Side-chain changes in a minibinder against a carboxymuconolactone decarboxylase-like protein

The starting design was a 64-residue minibinder with two helices joined by a loop, set against a mostly helical face of a carboxymuconolactone decarboxylase-like domain-containing protein. All structures and binding effects described here were computed, and none was measured.

Target sequence: MTTTDKTPETPQSAHDHGPRMRLANLAPEFYKAMVGLDAAASKGLDPTLVDLIKIRASQINHCAFCVHMHTRDARKVGETEERINLLSAWEEASGFFTEKERAALALTEAVTVLTDGFVPDEVYQRAAAHFEEAELAQVIAAIIAINAWNRIGVSTRMVPGKA

Starting design: QNPIELVVRQYEQWLEFFAANMDEDDEDYEEMKEFIYKVFEEELQEVIEEEEEEEEEEEEEEEQ

In silico complex, binder last:
């Protein structure tokens, strides 16, 4: 958008019309690599668990586009409003998430906010108690993948899609 | 959940994210859509092959 209007504007952001940049246009090979990375992530995992990981990471990273997409899609396959609404407070939501889910959520938070403890041993050991080694590798990959998507969405100011 | 439906859902998510990230008028728009479809097609074929292998293994076990 190019503007030549020199009249004073009311307070409004010239950047509210869409994303800050179209990253797929400007870095198409990077975007292609992102699709490939996502295809390799979460193989063999329970789709309900993957949705919780994606939503929780997206909440922490404040990716509105990702929260909107993944909560909508989780609802389509039977995820409840109660679990979605309680996910931002999952630690205090006794009885709404299984221990396997809670272990994955703790790991999601630790990997997402990496510098807040550098994935403490007890968080990792909790996850390792509930996931076989190959399965846990896919959980870590899923967390990394959604975090990468979140960073694209936030850094480029992507607005939630109409659904 | 149906494994095929999960691959389709992932593909639709890639397309939705892409559509918010690339101008439809860009000369490479259709090329990127085709790339995304090719990744989806490979993932779908892998799921189909895994289901066929599981069916063959179940048949062999029942025959033994």
């Amino acid at each position: 958008m190019t503007t030549t209007d020199k009249t004073p504007e009311t307070p409004q952001s010239a950047h509210d019309h869409g994303p800050r940049m179209r990253l797929a246009n400007l870095a198409p090979e990077f975007y292609k690599a992102m699709v490939g990375l996502d295809a390799a992530a979460s193989k063999g995992l329970d789709p309900t668990l993957v949705d919780l990981i994606k939503i929780r990471a997206s909440q922490i990273n404040h990716c509105a586009f990702c929260v909107h997409m993944h909560t909508r899609d989780a609802r389509k396959v039977g995820e409840t409003e109660e679990r979605i609404n309680l996910l931002s407070a999952w630690e205090e939501a006794s009885g709404f998430f299984t221990e396997k889910e809670r272990a994955a959520l703790a790991l999601t938070e630790a990997v997402t906010v990496l510098t807040d403890g550098f994935v403490p041993d007890e968080v990792y050991q909790r996850a390792a108690a509930h996931f076989e080694e190959a399965e846990l590798a896919q959980v870590i990959a899923a967390i990394i993948a959604i975090n990468a998507w979140n960073r694209i969405g936030v850094s480029t100011r992507m607005v939630p899609g109409k659904a | 959940q149906n494994p095929i439906e999960l691959v389709v859902r992932q593909y639709e998510q890639w397309l939705e994210f892409f559509a918010a990230n690339m101008d439809e008028d860009d000369e490479d728009y259709e090329e990127m859509k085709e790339f995304i479809y090719k990744v989806f097609e490979e993932e779908l074929q892998e799921v189909i092959e895994e289901e066929e292998e599981e069916e063959e293994e179940e048949e062999e076990e029942e025959e033994q």

The binder's first helix supplied most of the interface. Its W14, F17 and F18 lay against a largely hydrophobic surface that included target Y31, V35, F65 and W149, while its R9 and E16 formed salt bridges with target D51 and R72. The loop passed target N25, and the second helix ran alongside target P28 to K43. This design was the current lead at the outset.

The first variant was R9→K/N21→L. Binder R9 had paired with target D51, and binder N21 had hydrogen-bonded to the backbone of target L23 and A24. Computed binding stayed about level, and neither mutation was kept. Lysine preserved the salt bridge, and leucine reached target Y31 and M158, but binder Q10 lost a hydrogen bond to target D38, so gains and losses may have cancelled.

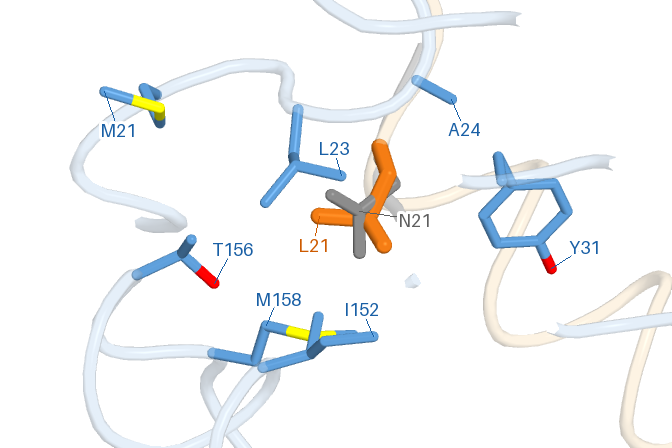
Binder N21→L near target A24, Y31 and M158, with the old side chain in gray, the new one in orange and target residues in blue. Here and below, any dashes link polar atoms that lie close in one sampled model; the description keeps to bonds found in a majority of the models.

In L15→Q/F17→M/D26→G, binder L15 had made no lasting contact, F17 had sat among target Y31, F65, W149, I152 and M158, and D26 had hydrogen-bonded to target N25. The combination was predicted to diminish binding and was dropped. Methionine lost touch with target Y31 and I152, and glycine with target N25. Glycine may also have loosened the loop, though no single cause was isolated.

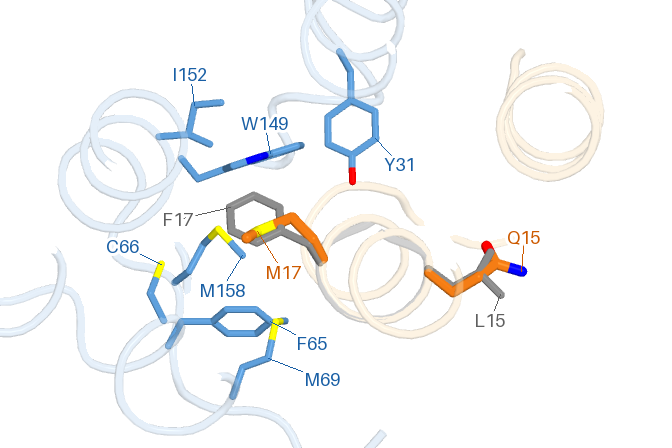
Binder F17→M and L15→Q, with target Y31, F65, W149 and I152.

Next came D23→S/M32→L/F35→Y. Binder D23 had made a backbone hydrogen bond with target N25, M32 had touched target P28, Y31 and K32, and F35 had touched target K32 and V35. The model showed no clear change, so the current lead stood. Serine kept the backbone bond, while leucine gave up target P28 and tyrosine gave up target V35, apparently tolerable losses.

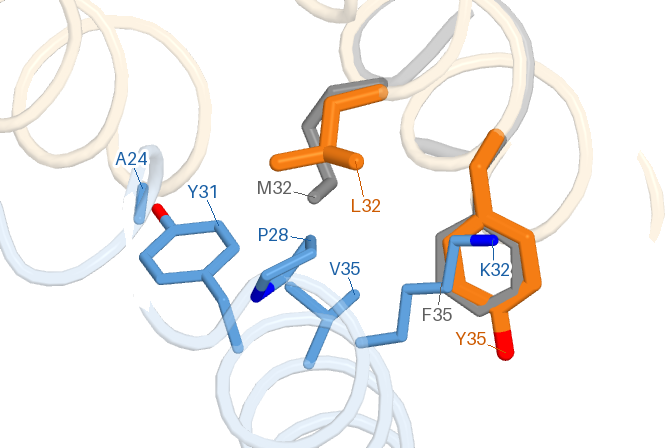
Binder M32→L and F35→Y beside target P28, Y31, K32 and V35.

The variant L6→V/E12→R changed binder L6, which had rested on target P47, and E12, which had no regular partner. Computed binding went up, and this became the current lead, with both mutations carried forward. Valine still met target P47, arginine found no partner, and binder N21 settled against target A24. These contacts explain little, although reducing the binder's strong negative charge may have helped.

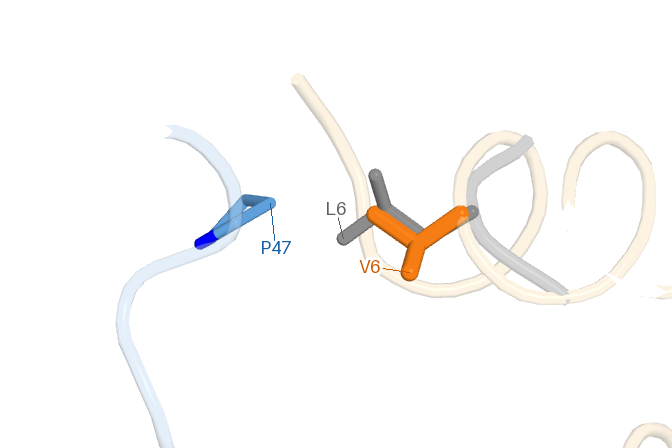
Binder L6→V next to target P47.

Q10→K/F18→A/N21→L altered the first helix further. Binder Q10 had hydrogen-bonded to target D38, F18 had covered target A24 and Y31, and N21 had bonded to the backbone of target L23 and A24. The result was a predicted gain, and all three mutations passed into the current lead.

Lysine hydrogen-bonded to target S42 and the backbone of target D38 and A41. Alanine stayed against target Y31, while leucine kept backbone bonds and spread over target A24, Y31, I152, T156 and M158. Since N21→L had brought no gain alongside R9→K, it may have needed the room left by the smaller residue 18. The lysine could equally have been responsible.

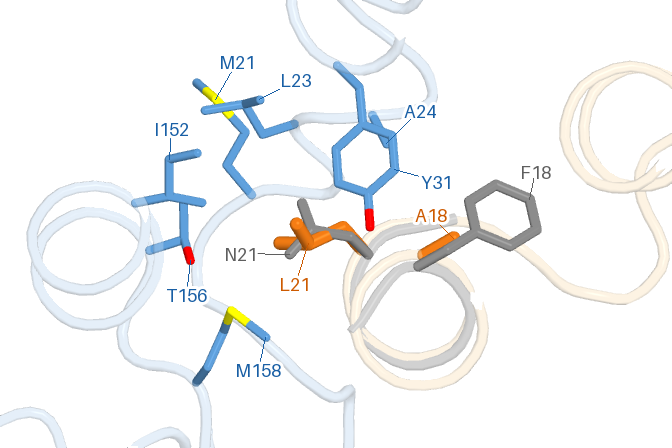
Binder N21→L and F18→A, with target A24, Y31, I152, T156 and M158.

In N2→S/R9→K, binder N2 had been free of the target, while R9 had paired with target D51 and leaned on target D73. The variant was about as likely to bind as the current lead, by the model, and was not adopted. Lysine lost the contact with target D73 but kept the salt bridge, suggesting that either positive side chain could serve.

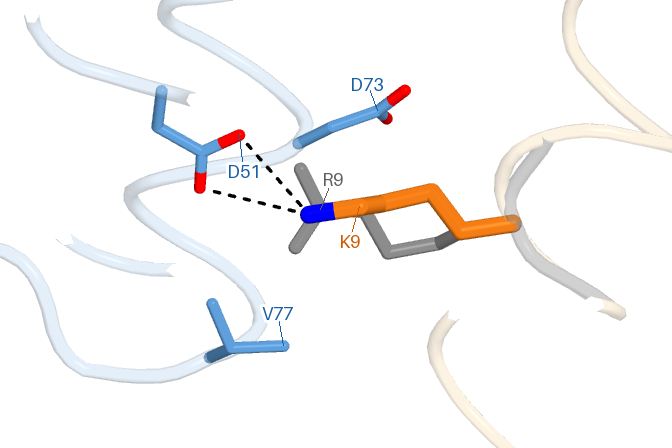
Binder R9→K near target D51, D73 and V77.

R9→K/E50→L/E59→G replaced the same binder arginine and two second-helix glutamates that had no lasting contacts. Predicted binding held steady, leaving the current lead in place. Lysine again paired with target D51, and neither leucine nor glycine engaged the target. Removing negative charge was evidently not enough for a gain here.

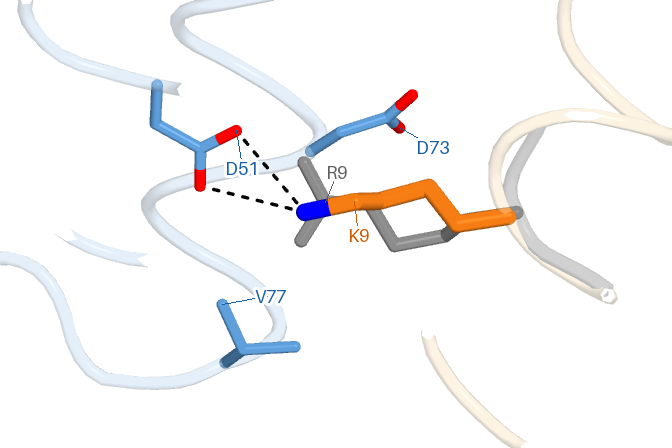
Binder R9→K, with target D51 and D73.

Another variant combined N2→S/F17→M/E46→K. Binder N2 had no partner, F17 now lay among target Y31, F65, C66, M69, W149 and M158, and E46 had formed a salt bridge with target K43. There was no appreciable predicted change, and nothing was carried forward. Methionine retained most of the ring's contacts. The new lysine sat near the like charge of target K43, which suggests that the original salt bridge contributed little.

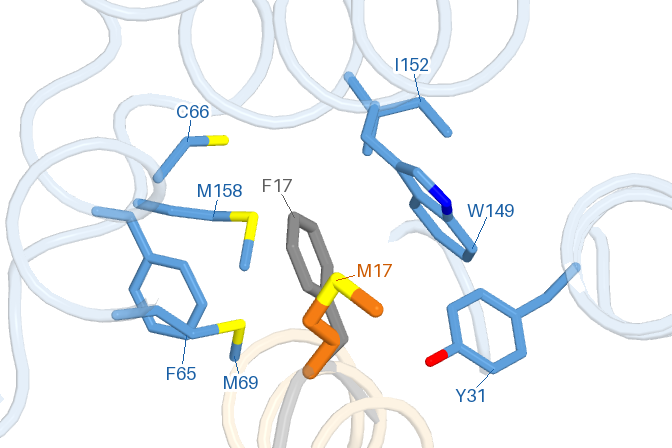
Binder F17→M among target Y31, F65, M69, W149 and M158.

F17→M/Y37→E/E62→P made the same change in that hydrophobic pocket and replaced two binder residues lying clear of the target. Computed binding barely moved, and the current lead was retained. Methionine let go of target C66 and M158 but still met target Y31, F65, M69 and W149, probably supplying enough nonpolar surface. The other new residues stayed out of the interface.

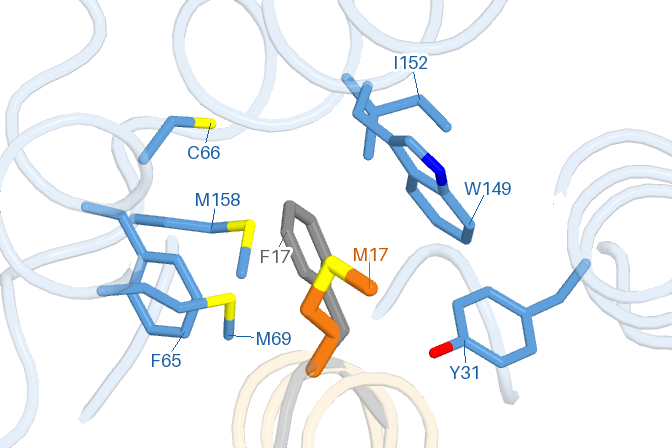
Binder F17→M, with target F65, C66, W149 and M158.

F17→I/L21→A/M22→E changed the pocket phenylalanine, binder L21 on the neighbouring patch around target Y31 and I152, and binder M22, which had touched target A24 and N25. The model gave a large loss, and the variant was discarded. Isoleucine reached much the same residues as methionine had. Alanine, however, abandoned the patch and its backbone bonds for target R22, which glutamate only grazed. Losing that anchor at the helix end was a plausible cause.

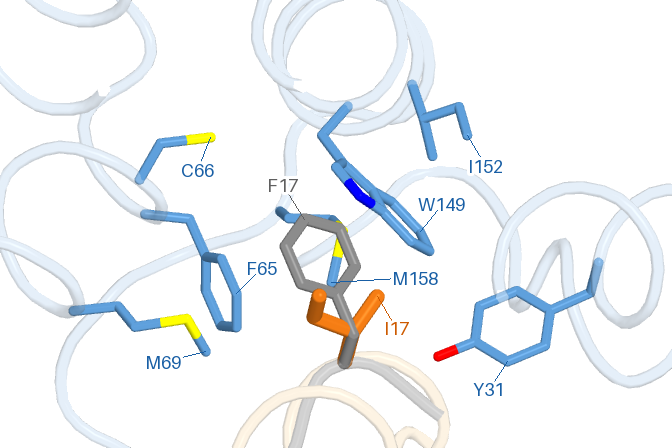
Binder F17→I among target Y31, F65, M69 and W149.

In F17→Q/L21→Y/V39→S, the same two hydrophobic binder positions changed along with V39, which had rested against target V35. This variant was far less likely to bind, by the model, and was set aside. Glutamine put a polar amide in the pocket, tyrosine kept much of leucine's footprint but missed target T156, and serine hardly reached target V35. Binder K10 also lost its previous hydrogen bonds. Polar groups probably suited these surfaces poorly, though their effects were not separated.

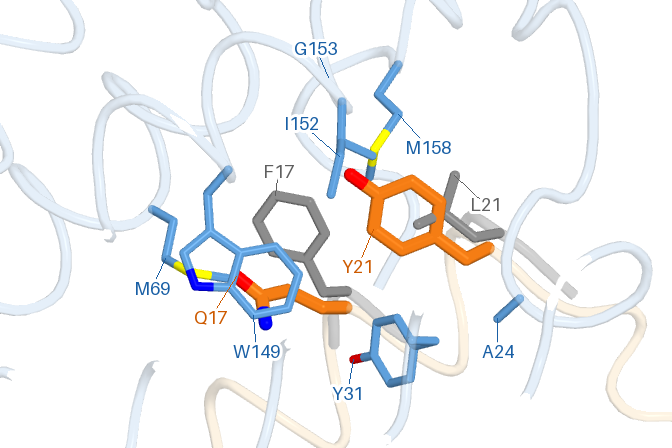
Binder L21→Y and F17→Q, with target Y31, M69, W149, I152 and M158.

Then came W14→N/M32→G. Binder W14 had covered target V35, D38 and A39 and hydrogen-bonded to D38, while binder M32 had lain across target P28, Y31 and K32. Computed binding went down sharply, so the current lead stayed. Asparagine only brushed the surface, glycine made no lasting contact, and binder F17 slipped off target Y31. Removing two large side chains presumably left this face poorly covered.

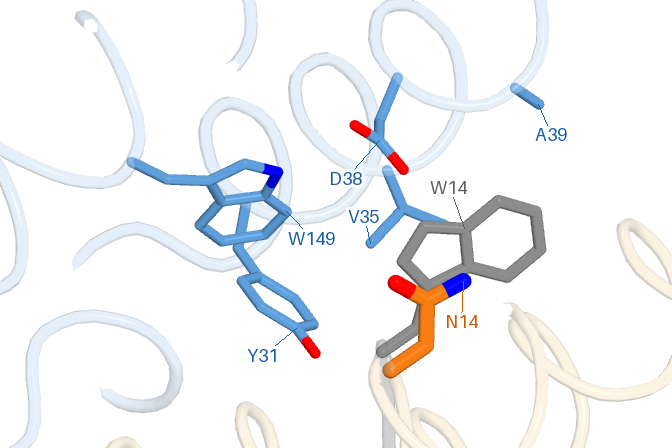
Binder W14→N beside target Y31, V35, D38 and A39.

F17→M/E42→R paired a mutation of the binder's pocket phenylalanine with one at a glutamate that had no target partner. The predicted effect was neutral, and neither was kept. Methionine again met target Y31, F65, M69 and W149, apparently an adequate substitute, while arginine found nothing to engage.

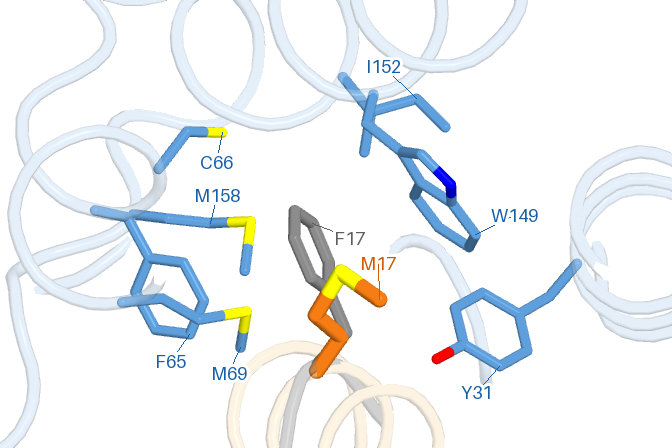
Binder F17→M, with target Y31, F65, M69 and W149.

In K10→Q/M32→Y, binder K10 had bonded to target D38, A41 and S42, and binder M32 had spanned target P28, Y31 and K32. The pair was predicted to diminish binding greatly and was rejected. Glutamine kept only the backbone bond to target D38. Tyrosine lost target Y31, and binder L21 came away from target T156. The lost hydrogen bonds, an ill-fitting ring, or both could have accounted for this.

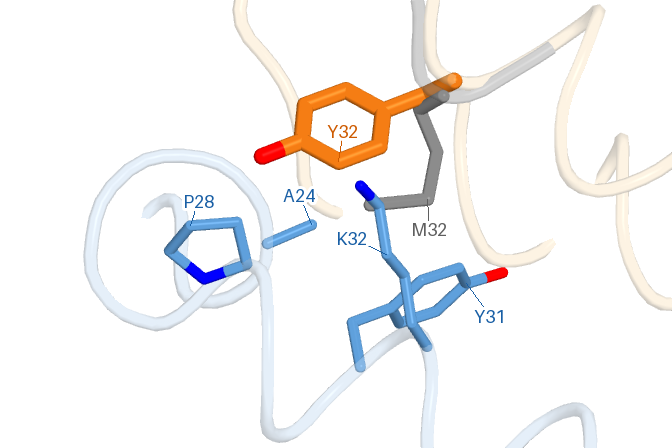
Binder M32→Y near target P28, Y31 and K32.

E16→W/L21→W introduced two tryptophans. Binder E16 had paired with target R72 and touched target F65 and M69, while binder L21 had occupied the patch around target I152. A predicted loss followed, and the current lead was unchanged. Binder W16 reached target H68 and A163 but gave up the salt bridge. Binder W21 gained target W149 and a hydrogen bond to target T156, yet lost its backbone bond with target L23. The added bulk seemingly did not repay the lost interactions.

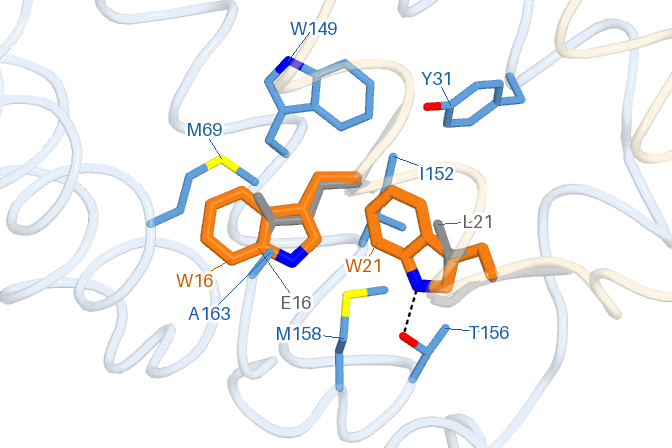
Binder L21→W and E16→W, with target M69, W149, T156 and A163.

Q1→I/M32→Y changed binder Q1, which had touched target V77, and the methionine lying over target P28, Y31 and K32. Computed binding fell steeply, and neither mutation was taken up. Isoleucine added contact with target P47. Tyrosine shifted from target K32 toward A24, bonding to its backbone, and binder L21 again lost target T156. With both M32→Y variants faring so poorly, the ring was the likely culprit, perhaps by disturbing the nearby leucine.

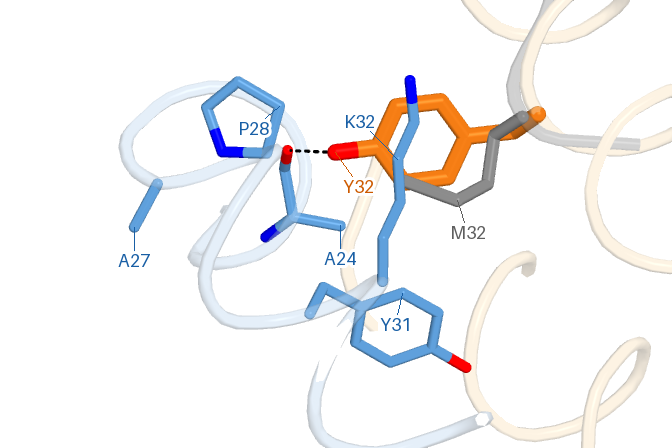
Binder M32→Y, with target A24, P28, Y31 and K32.

In R9→M/F17→R/I36→R, binder R9 had paired with target D51, F17 had filled the pocket, and I36 had only skimmed target Y31 and V35. By the model, the variant was much less likely to bind, and it was not retained. Methionine could not form the salt bridge. Binder R17 hydrogen-bonded to target H70 but lost target Y31, C66 and M158, while binder R36 pressed against target Y31. Placing charges on hydrophobic surfaces while removing one from an acidic site was probably costly.

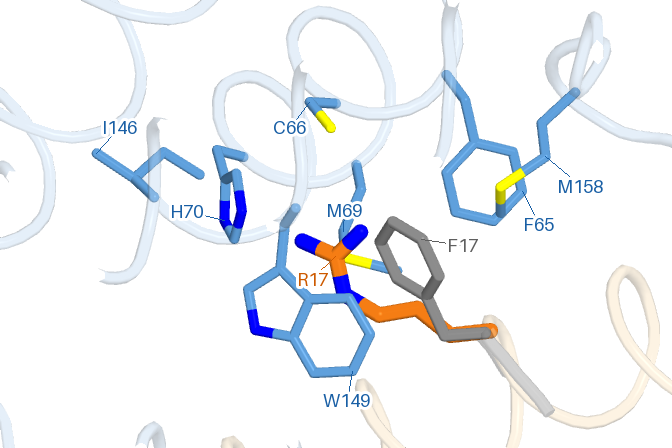
Binder F17→R among target F65, M69, H70 and W149.

V8→R/F17→M changed a binder valine outside the interface together with the pocket phenylalanine. Predicted binding was essentially unchanged, and the current lead remained. Arginine stayed clear of the target, and methionine kept target Y31, F65, M69 and W149, consistent with its being tolerated in this background.

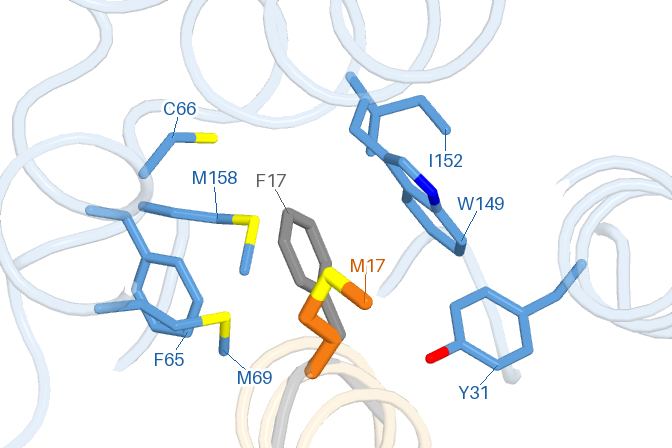
Binder F17→M in the pocket lined by target Y31, F65, M69 and W149.

The best design overall carried L6→V/Q10→K/E12→R/F18→A/N21→L. It was more likely to bind than the starting design, by the model, and its interface was predicted with confidence.

Final design: QNPIEVVVRKYRQWLEFAAALMDEDDEDYEEMKEFIYKVFEEELQEVIEEEEEEEEEEEEEEEQ

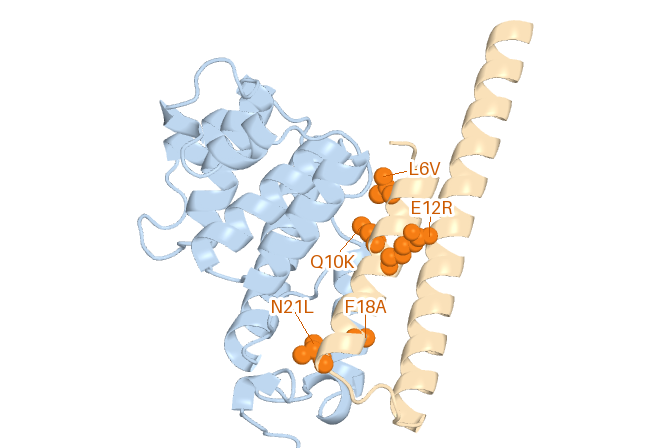
The whole final complex, with the target in pale blue, the binder in pale orange and side chains that differ from the start as orange spheres.

The predictions favor a hydrophobic core built around target Y31, though mutations always came in groups and each position's role is inferred. At binder position 14 they favor tryptophan over target V35, D38 and A39. Position 17 suits phenylalanine, or methionine in the final background, against target F65, M69 and W149. Position 21 suits leucine toward target I152, T156 and M158, with a small alanine at 18. Position 32 suits methionine, and leucine was tolerated in the starting design.

Around that core, the predictions favor a positive residue at binder position 9 for target D51, lysine at 10 for target D38, A41 and S42, and glutamate at 16 for target R72. Binder V6 and R12 are worth keeping as a pair, while the far end of the second helix accepted varied changes. The changes to avoid are those that accompanied predicted losses: polar or charged residues at binder position 17, much smaller side chains at 14, 21 or 32, and aromatic rings at 21 or 32.